The site in question on the HigA family addiction module antidote protein asks a binder to handle several kinds of chemistry at once. Its helices present glutamates alongside aliphatic and aromatic side chains, and an adjoining loop carries a lysine. An antibody has to cover the greasy surface without stranding either kind of charge away from water.

The target sequence is: MLQHAAHPGEVLKDELEELGITPTELARQIDVPANRMSQIIQGKRSITGDTALRLGHWFKTDPQFWMNLQAQFDLVAAQETAGETIQALPTRPTEQGASTQPR

The starting antibody Fv is: VH: EVQLVQSGAEVKKPGASVKVSCKASGYYFTLYGMHWVRQAPGQGLEWIGYIDPGSGGTTYRRKFQGRVTMTADTSTSTVYMELSSLRSEDTAVYYCARPLTLFPLGPLRYWGQGTLVTVSS VL: DVQVTQSPSSLSASVGDRVTITCRSSQSVRDSYGTDLLSWYLHKPGKAPQLLIYEASTLAKGVPDRFSGSGSGTDFTLTISSLQPEDFATYYCQQSVSNIWTFGQGTKVEIK

The two are predicted to dock like this:
């Protein structure tokens, strides 16, 4: 279950629990509203570039980690919601006169 | 709850290979590196290397380069460590271990129960 | 590689004693953020190692507060303020500032 795509809010929550800091205190330290932090942890709000930079600074790591985590989660969620519908859509045409193979 | 469960004890002859498994549960398997540490009888803890299960990237201590191979199977959340060309000095308890956090990386908080590998003629 | 060396290699102590173990690194274990990436472990035969201290002085969850860590840069100390019967074990320091991690050779603490 946890193996397909990491929920960014769950990852953040788990890291804070290991470090012994509350989400509210983290929000205070990185200067974001506590409600914004709560929504991120619950998955109701995406991690944006601004939040990723603040988290990267606090965690002393590349902010790209958080952006990649969010992007992966978003793609998997979209695949689960609309993947079959999307697979039924056309792809760009193959040139005329070339042999084609089924996809 | 984070758990690491290793495969059972092995008895091997010199020159053989051994493959120890470490099945992880309770966390996002591909996000945390898996480290391997061993302890030979009467000796201290010795770091062997680690694998990034997400990318398959590995780093091995120079002493083991060429003899150790670590792999990960994301579908079963299992890491494997294979040690080839076994010698008697490879007799040890082998542990898999996961770091406490993603950041900062370093302290190994979660450990498997250990796998005794005995190399005897 | 960054080497860490412990002292003493072994010691004998009584329940209630204050015990001090030192760890010296061949290079600074301080990262670019000023954090000392030095951990301490307890290891008993037949059991997995147990994390005690990380980042030189931070007590891991569930570890009794009789354990403490101090030091910076290259010189570190693990202190057990009042040794208990369950504390006889081998103790290891470990650096993680480089991509090749190293443990100290260990310090065996014997009761009595």
């Amino acid at each position: 279950m946890l193996q397909h795509a990491a929920h960014p809010g769950e990852v953040l929550k788990d890291e804070l629990e290991e470090l012994g800091i509350t989400p509210t205190e983290l929000a205070r330290q990185i200067d974001v509203p506590a409600n914004r932090m709560s929504q991120i942890i619950q998955g109701k709000r995406s991690i944006t570039g601004d939040t990723a930079l603040r988290l990267g600074h606090w965690f002393k790591t590349d902010p790209q980690f958080w952006m990649n985590l969010q992007a992966q989660f978003d793609l998997v969620a979209a695949q689960e919601t609309a993947g079959e519908t999307i697979q039924a859509l056309p792809t760009r045409p193959t040139e005329q006169g070339a042999s084609t193979q089924p996809r | 709850e984070v758990q690491l469960v290793q495969s059972g004890a092995e008895v091997k002859k010199p020159g053989a290979s051994v493959k120890v498994s470490c099945k992880a549960s309770g966390y996002y398997f591909t996000l945390y590196g898996m480290h391997w540490v061993r302890q030979a009888p009467g000796q201290g803890l010795e770091w062997i290397g680690y694998i990034d299960p997400g990318s398959g990237g590995t780093t091995y201590r120079r002493k083991f380069q060429g003899r150790v191979t670590m792999t990960a199977d994301t579908s079963t959340s299992t890491v494997y460590m294979e040690l080839s060309s076994l010698r008697s000095e490879d007799t040890a308890v082998y542990y898999c271990a996961r770091p406490l956090t993603l950041f900062p990386l370093g302290p190994l908080r979660y450990w498997g129960q250990g796998t005794l590998v005995t190399v005897s003629s | 590689d960054v080497q860490v060396t412990q002292s003493p290699s072994s010691l004998s102590a009584s329940v209630g004693d204050r015990v001090t173990i030192t760890c010296r690194s061949s290079q600074s274990v301080r990262d670019s953020y000023g954090t000392d990436l030095l951990s301490w472990y307890l290891h008993k035969p037949g059991k997995a190692p147990q994390l005690l201290i990380y980042e030189a002085s931070t007590l891991a969850k569930g570890v009794p507060d009789r354990f403490s860590g101090s030091g910076s840069g290259t010189d570190f100390t693990l202190t057990i303020s009042s040794l208990q019967p369950e504390d006889f074990a081998t103790y290891y320091c470990q650096q993680s500032v480089s991509n090749i991690w190293t443990f100290g050779q260990g310090t065996k603490v014997e009761i009595k």

H: and L: mark the binder's heavy and light chains, target residues have no prefix, and numbering is sequential along each chain. Every structure and outcome here is computed; none is measured.

At the start, H:Tyr28 and H:Leu31 lie against Val11 and its surroundings, while H:Tyr32 hydrogen-bonds to Glu15. CDR-H3 stretches from Glu18 and Leu19 to Phe59 and Phe65, and CDR-L1 meets Lys60. Each mutant is made from, and compared with, the best design so far, the incumbent.

We make a combined change: phenylalanine in place of H:Tyr28, tryptophan in place of H:Leu31 and phenylalanine in place of L:Tyr54. The predicted outcome for binding is a steep decline. In the incumbent, H:Tyr28 hydrogen-bonds to Glu10 and the His7 backbone, H:Leu31 rests on Val11 and Leu69, and the framework residue L:Tyr54 grazes Glu18 and Leu19. The mutant cannot be placed reliably on the target, so a missing hydroxyl or an oversized indole remains only a suspect.

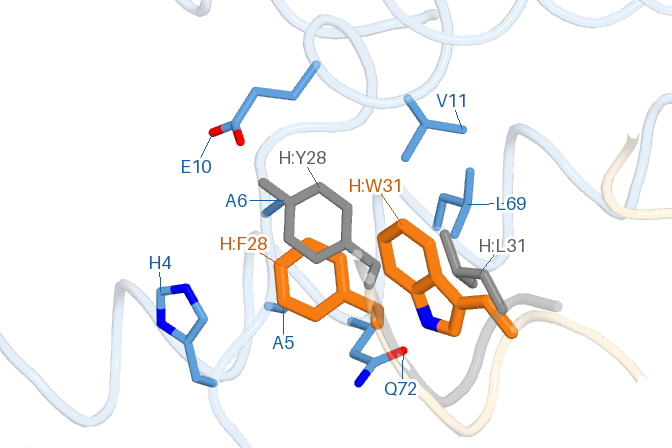
Phenylalanine in place of H:Tyr28 and tryptophan in place of H:Leu31, with old side chains gray, new ones orange, and target residues including Glu10, Val11 and Leu69 blue. Throughout, dashed lines are the polar contacts of just the one model drawn; the text counts only contacts that most of the models share.

With tyrosine in place of H:Phe103, binding is predicted to be enhanced. This CDR-H3 ring leaves Phe59, Thr61 and Phe65 to lie against Lys60, and L:Glu55 gains a salt bridge to that lysine. The more polar ring plausibly suits this charged neighbourhood. The mutant becomes the incumbent.

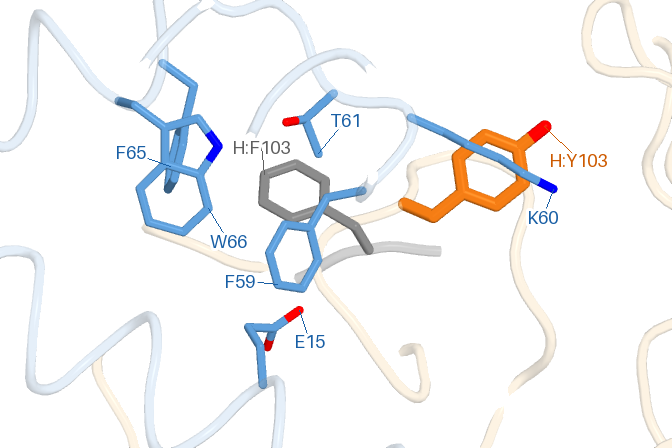
Tyrosine in place of H:Phe103, with Phe59, Lys60, Thr61 and Phe65.

Asparagine in place of H:Tyr32 and phenylalanine in place of H:Tyr110: a large predicted impairment. Asparagine gives up the packing and hydrogen bond with Glu15, and phenylalanine, unable to hydrogen-bond to Glu18, only brushes it. H:Tyr103 and L:Glu55 also lose hold of Lys60. Depriving the glutamates of donors probably matters, though the blame cannot be divided.

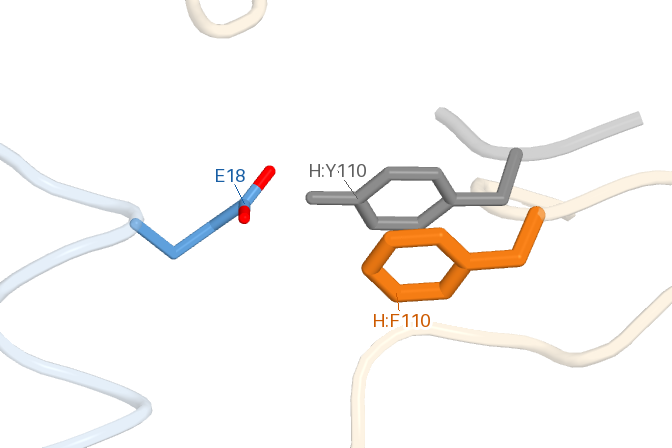
Phenylalanine in place of H:Tyr110, beside Glu18.

The next change puts lysine in place of H:Arg109, aspartate in place of L:Thr35 and asparagine in place of L:Thr58. The computed outcome is an improvement. In CDR-L1, threonine's hydrogen bond to Lys60 becomes a salt bridge with added packing. That looks the likeliest cause, since H:Lys109 only skims Glu18 and L:Asn58 makes no lasting contact, but this mutant does not isolate it. All three replacements carry forward.

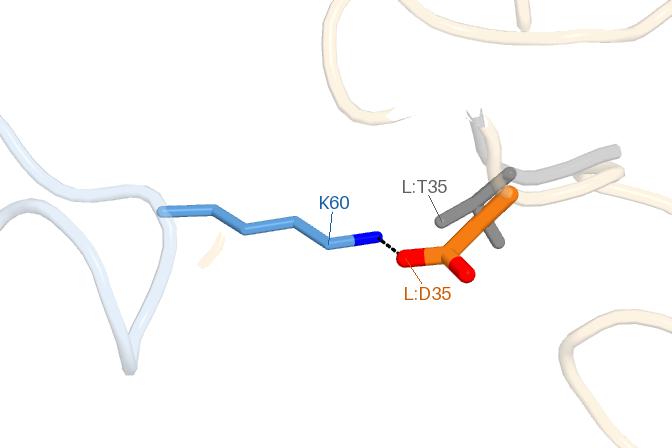
Aspartate in place of L:Thr35, beside Lys60.

With glutamate in place of H:Leu31, binding is expected to be greatly reduced. The incumbent's leucine covers Val11, Phe65 and Leu69, of which glutamate keeps only Phe65. Nearby, H:Tyr28 picks up Leu69 but loses its hydrogen bonds to His7 and Glu10. A carboxylate is presumably costly to bury on this hydrophobic patch.

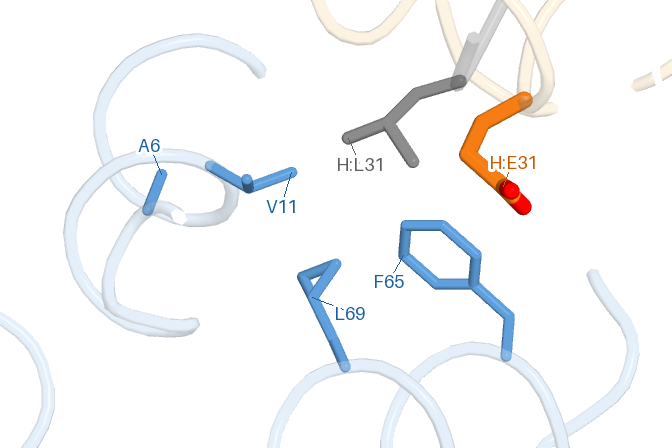
Glutamate in place of H:Leu31, with Val11, Phe65 and Leu69.

Serine in place of H:Tyr103 and glutamine in place of L:Tyr33: a severe impairment in modelled binding. Both tyrosines lie against Lys60; glutamine still does, but serine has no stable hold on the target. Aromatic rings make good partners for a lysine, so either loss could contribute.

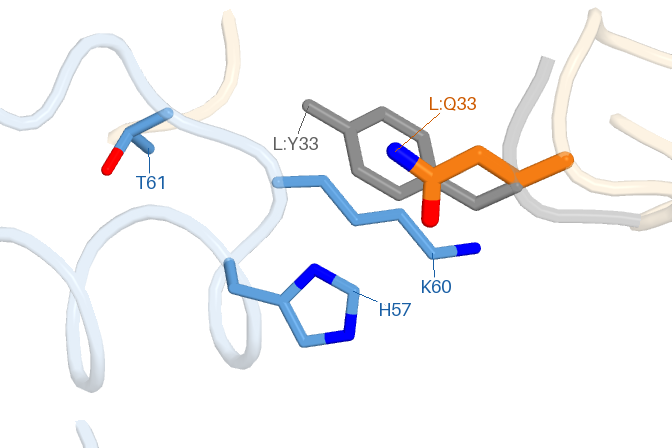
Glutamine in place of L:Tyr33, with His57, Lys60 and Thr61.

Another mutant has leucine in place of H:Gly33, asparagine in place of H:Asp52 and serine in place of L:Lys61. The predicted outcome is essentially no change. Neither heavy-chain position engages the target before or after, and the CDR-L2 lysine surrenders only a glancing approach to Glu17 and Glu18. The incumbent stays.

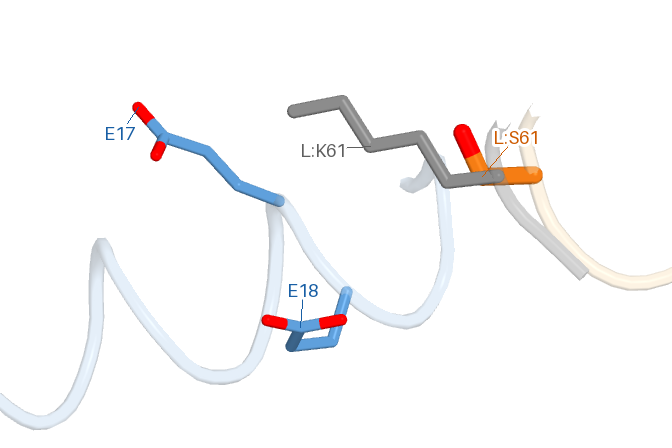
Serine in place of L:Lys61, with Glu17 and Glu18.

With valine in place of H:Leu102, computed binding is roughly maintained. The hydrogen bond to Glu15 comes from this residue's backbone and survives, as does packing against Glu15 and Phe65. Valine trades Trp66 for Thr61, apparently an even exchange, and the incumbent keeps its leucine.

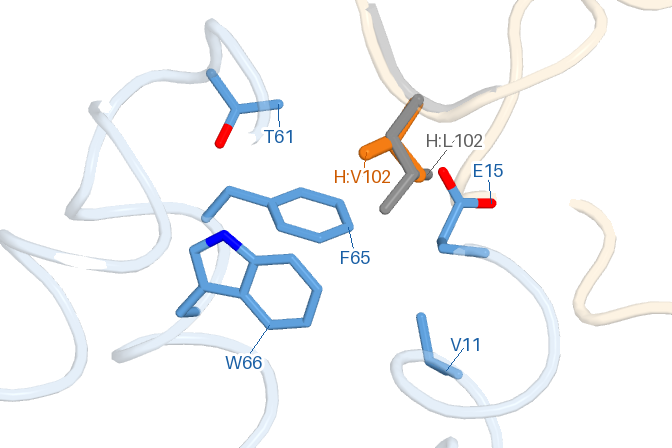
Valine in place of H:Leu102, with Glu15, Thr61, Phe65 and Trp66.

Leucine in place of H:Gly33 and alanine in place of H:Gly106: a predicted improvement. The contacts do not explain it, as neither position holds the target before or after. Replacing glycines may stiffen CDR-H1 or CDR-H3, but that is conjecture, and neither replacement is tested alone. Both join the incumbent.

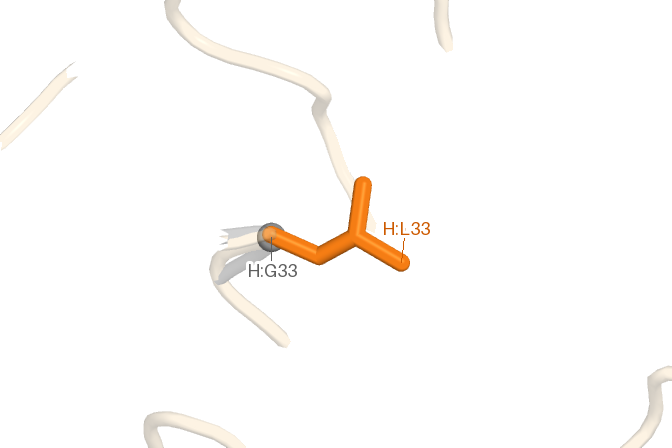
Leucine in place of H:Gly33, with no target residue near enough to draw.

A single change is made in CDR-L1: glycine in place of L:Asp31. The expected outcome for binding is a decline. The aspartate forms a salt bridge with Lys60 in the incumbent, and glycine offers nothing in return. H:Leu102 also slips off Trp66, though the lost charge pair is the more direct explanation.

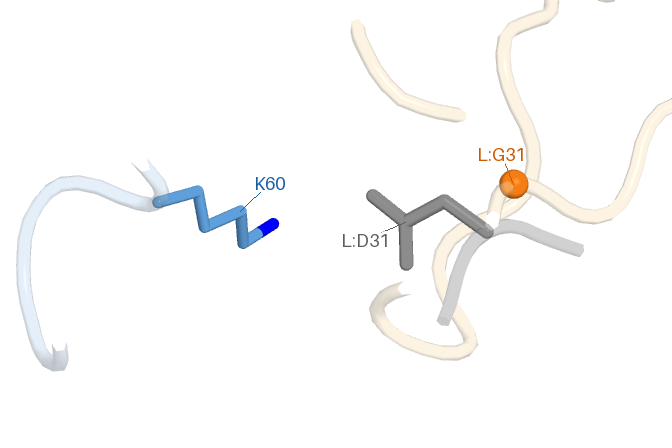
Glycine in place of L:Asp31, with Lys60.

With glutamine in place of H:Tyr28, glutamate in place of H:Tyr103 and alanine in place of L:Asp35, predicted binding is sharply reduced. Glutamine keeps Ala6 but loses His4, Val11 and the hydrogen bonds to His7 and Glu10. Glutamate settles against Phe59 instead of pairing with Lys60. Alanine scarcely reaches that lysine, and the L:Glu55 salt bridge goes too, so the damage appears widely spread.

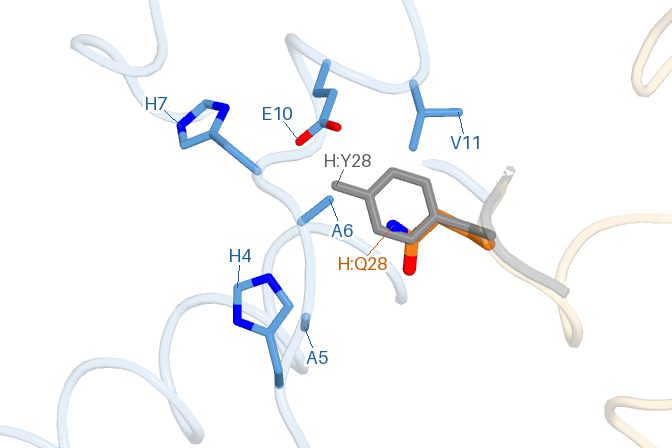
Glutamine in place of H:Tyr28, with His4, Ala6, His7, Glu10 and Val11.

Histidine in place of H:Tyr110 and glutamine in place of L:Tyr33: a computed impairment. Histidine preserves the hydrogen bond and packing with Glu18, and glutamine stays against Lys60. H:Arg98 even gains a salt bridge to Glu18, and L:Lys61 a hydrogen bond to the Glu17 backbone. The contacts therefore leave the result unexplained; perhaps the larger tyrosines simply bury more surface.

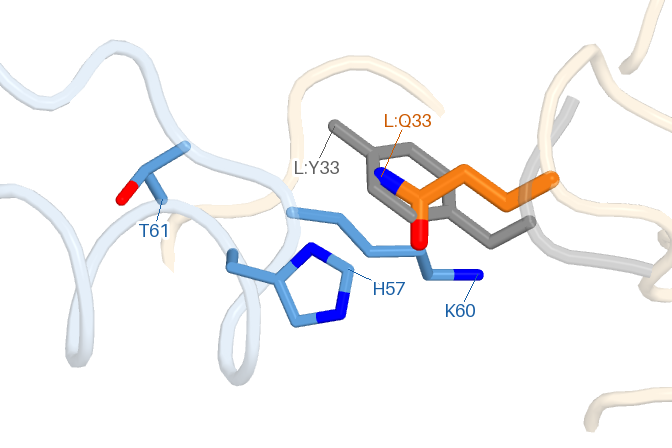
Glutamine in place of L:Tyr33, shown with His57, Lys60 and Thr61.

The binder next takes phenylalanine in place of H:Tyr28 and arginine in place of H:Tyr103. The modelled outcome is a decline. Phenylalanine rests on Ala6, Glu10 and Val11 but lacks tyrosine's hydrogen bonds. Arginine brings positive charge up to Lys60, which loses its salt bridges to L:Asp31 and L:Glu55. Either replacement could be responsible.

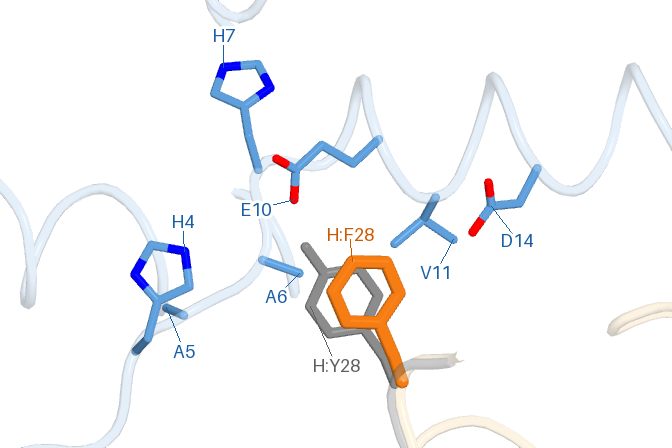
Phenylalanine in place of H:Tyr28, with Ala6, His7, Glu10 and Val11.

With glutamate in place of H:Tyr110, binding is predicted to be reduced. A ring that leans on Glu18 and hydrogen-bonds to it gives way to a carboxylate close to the target's own. Lost contact and charge repulsion probably both count.

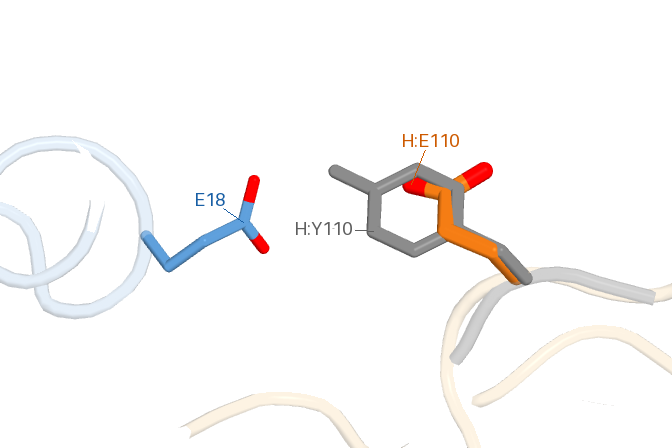
Glutamate in place of H:Tyr110, beside Glu18.

Threonine in place of L:Asp35: an expected impairment. The salt bridge and packing with Lys60 revert to a hydrogen bond, and H:Leu102 loses Trp66. This reversal isolates one member of the earlier triple replacement and supports the idea that the aspartate contributes in its own right.

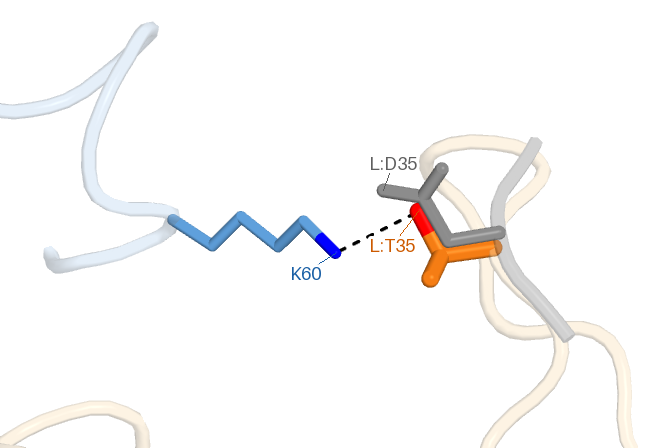
Threonine in place of L:Asp35, beside Lys60.

A paired change puts arginine in place of H:Tyr32 and tryptophan in place of H:Tyr103. The predicted outcome is a large decline. Arginine turns the hydrogen bond with Glu15 into a salt bridge, but tryptophan abandons Lys60 for Phe59. Meanwhile L:Asp31 loses Lys60, H:Leu31 loses Phe65 and H:Leu102 loses Trp66. The new charge pair seemingly cannot pay for the wider disturbance.

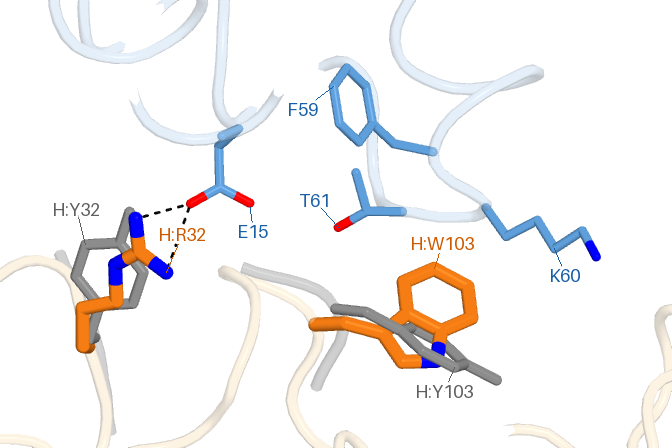
Tryptophan in place of H:Tyr103 and arginine in place of H:Tyr32, with Glu15, Phe59 and Lys60.

The best design overall differs from the start by H:Leu33, H:Tyr103, H:Ala106, H:Lys109, L:Asp35 and L:Asn58. It is predicted to bind far better than the starting Fv, and its interface is modelled with confidence.

Its sequence is: VH: EVQLVQSGAEVKKPGASVKVSCKASGYYFTLYLMHWVRQAPGQGLEWIGYIDPGSGGTTYRRKFQGRVTMTADTSTSTVYMELSSLRSEDTAVYYCARPLTLYPLAPLKYWGQGTLVTVSS VL: DVQVTQSPSSLSASVGDRVTITCRSSQSVRDSYGDDLLSWYLHKPGKAPQLLIYEASNLAKGVPDRFSGSGSGTDFTLTISSLQPEDFATYYCQQSVSNIWTFGQGTKVEIK

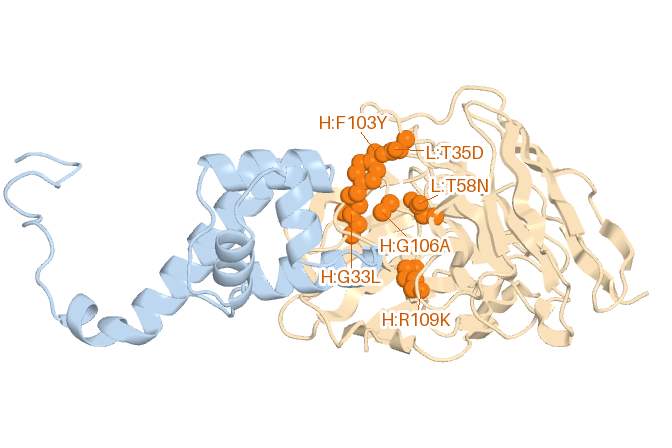
The whole final complex, with the target pale blue, the binder pale orange and side chains that differ from the start as orange spheres.

The predictions favor a binder that surrounds Lys60 with acids and aromatic rings: carboxylates at L:Asp31, L:Asp35 and L:Glu55, with L:Tyr33 and H:Tyr103 alongside. Single replacements support both aspartates and H:Tyr103, whereas L:Tyr33 is tested only in combination and L:Glu55 not at all. Opposite the target's glutamates, they favor tyrosines that pack and hydrogen-bond together: H:Tyr28 at Glu10 and the adjacent loop, H:Tyr32 at Glu15 and H:Tyr110 at Glu18, although most of that evidence comes from combined replacements.

The hydrophobic surface is best served by aliphatic side chains, with H:Leu31 on Val11, Phe65 and Leu69, and H:Leu102 or a valine against Phe65. Away from the contacts, H:Leu33 and H:Ala106 are favored as a pair over glycines. The predictions argue against putting an acid on the hydrophobic patch or beside Glu18, and against stripping acids from around Lys60. More tentatively, they disfavor positive charge next to that lysine and any exchange of the interface tyrosines, even for a residue that offers a new salt bridge.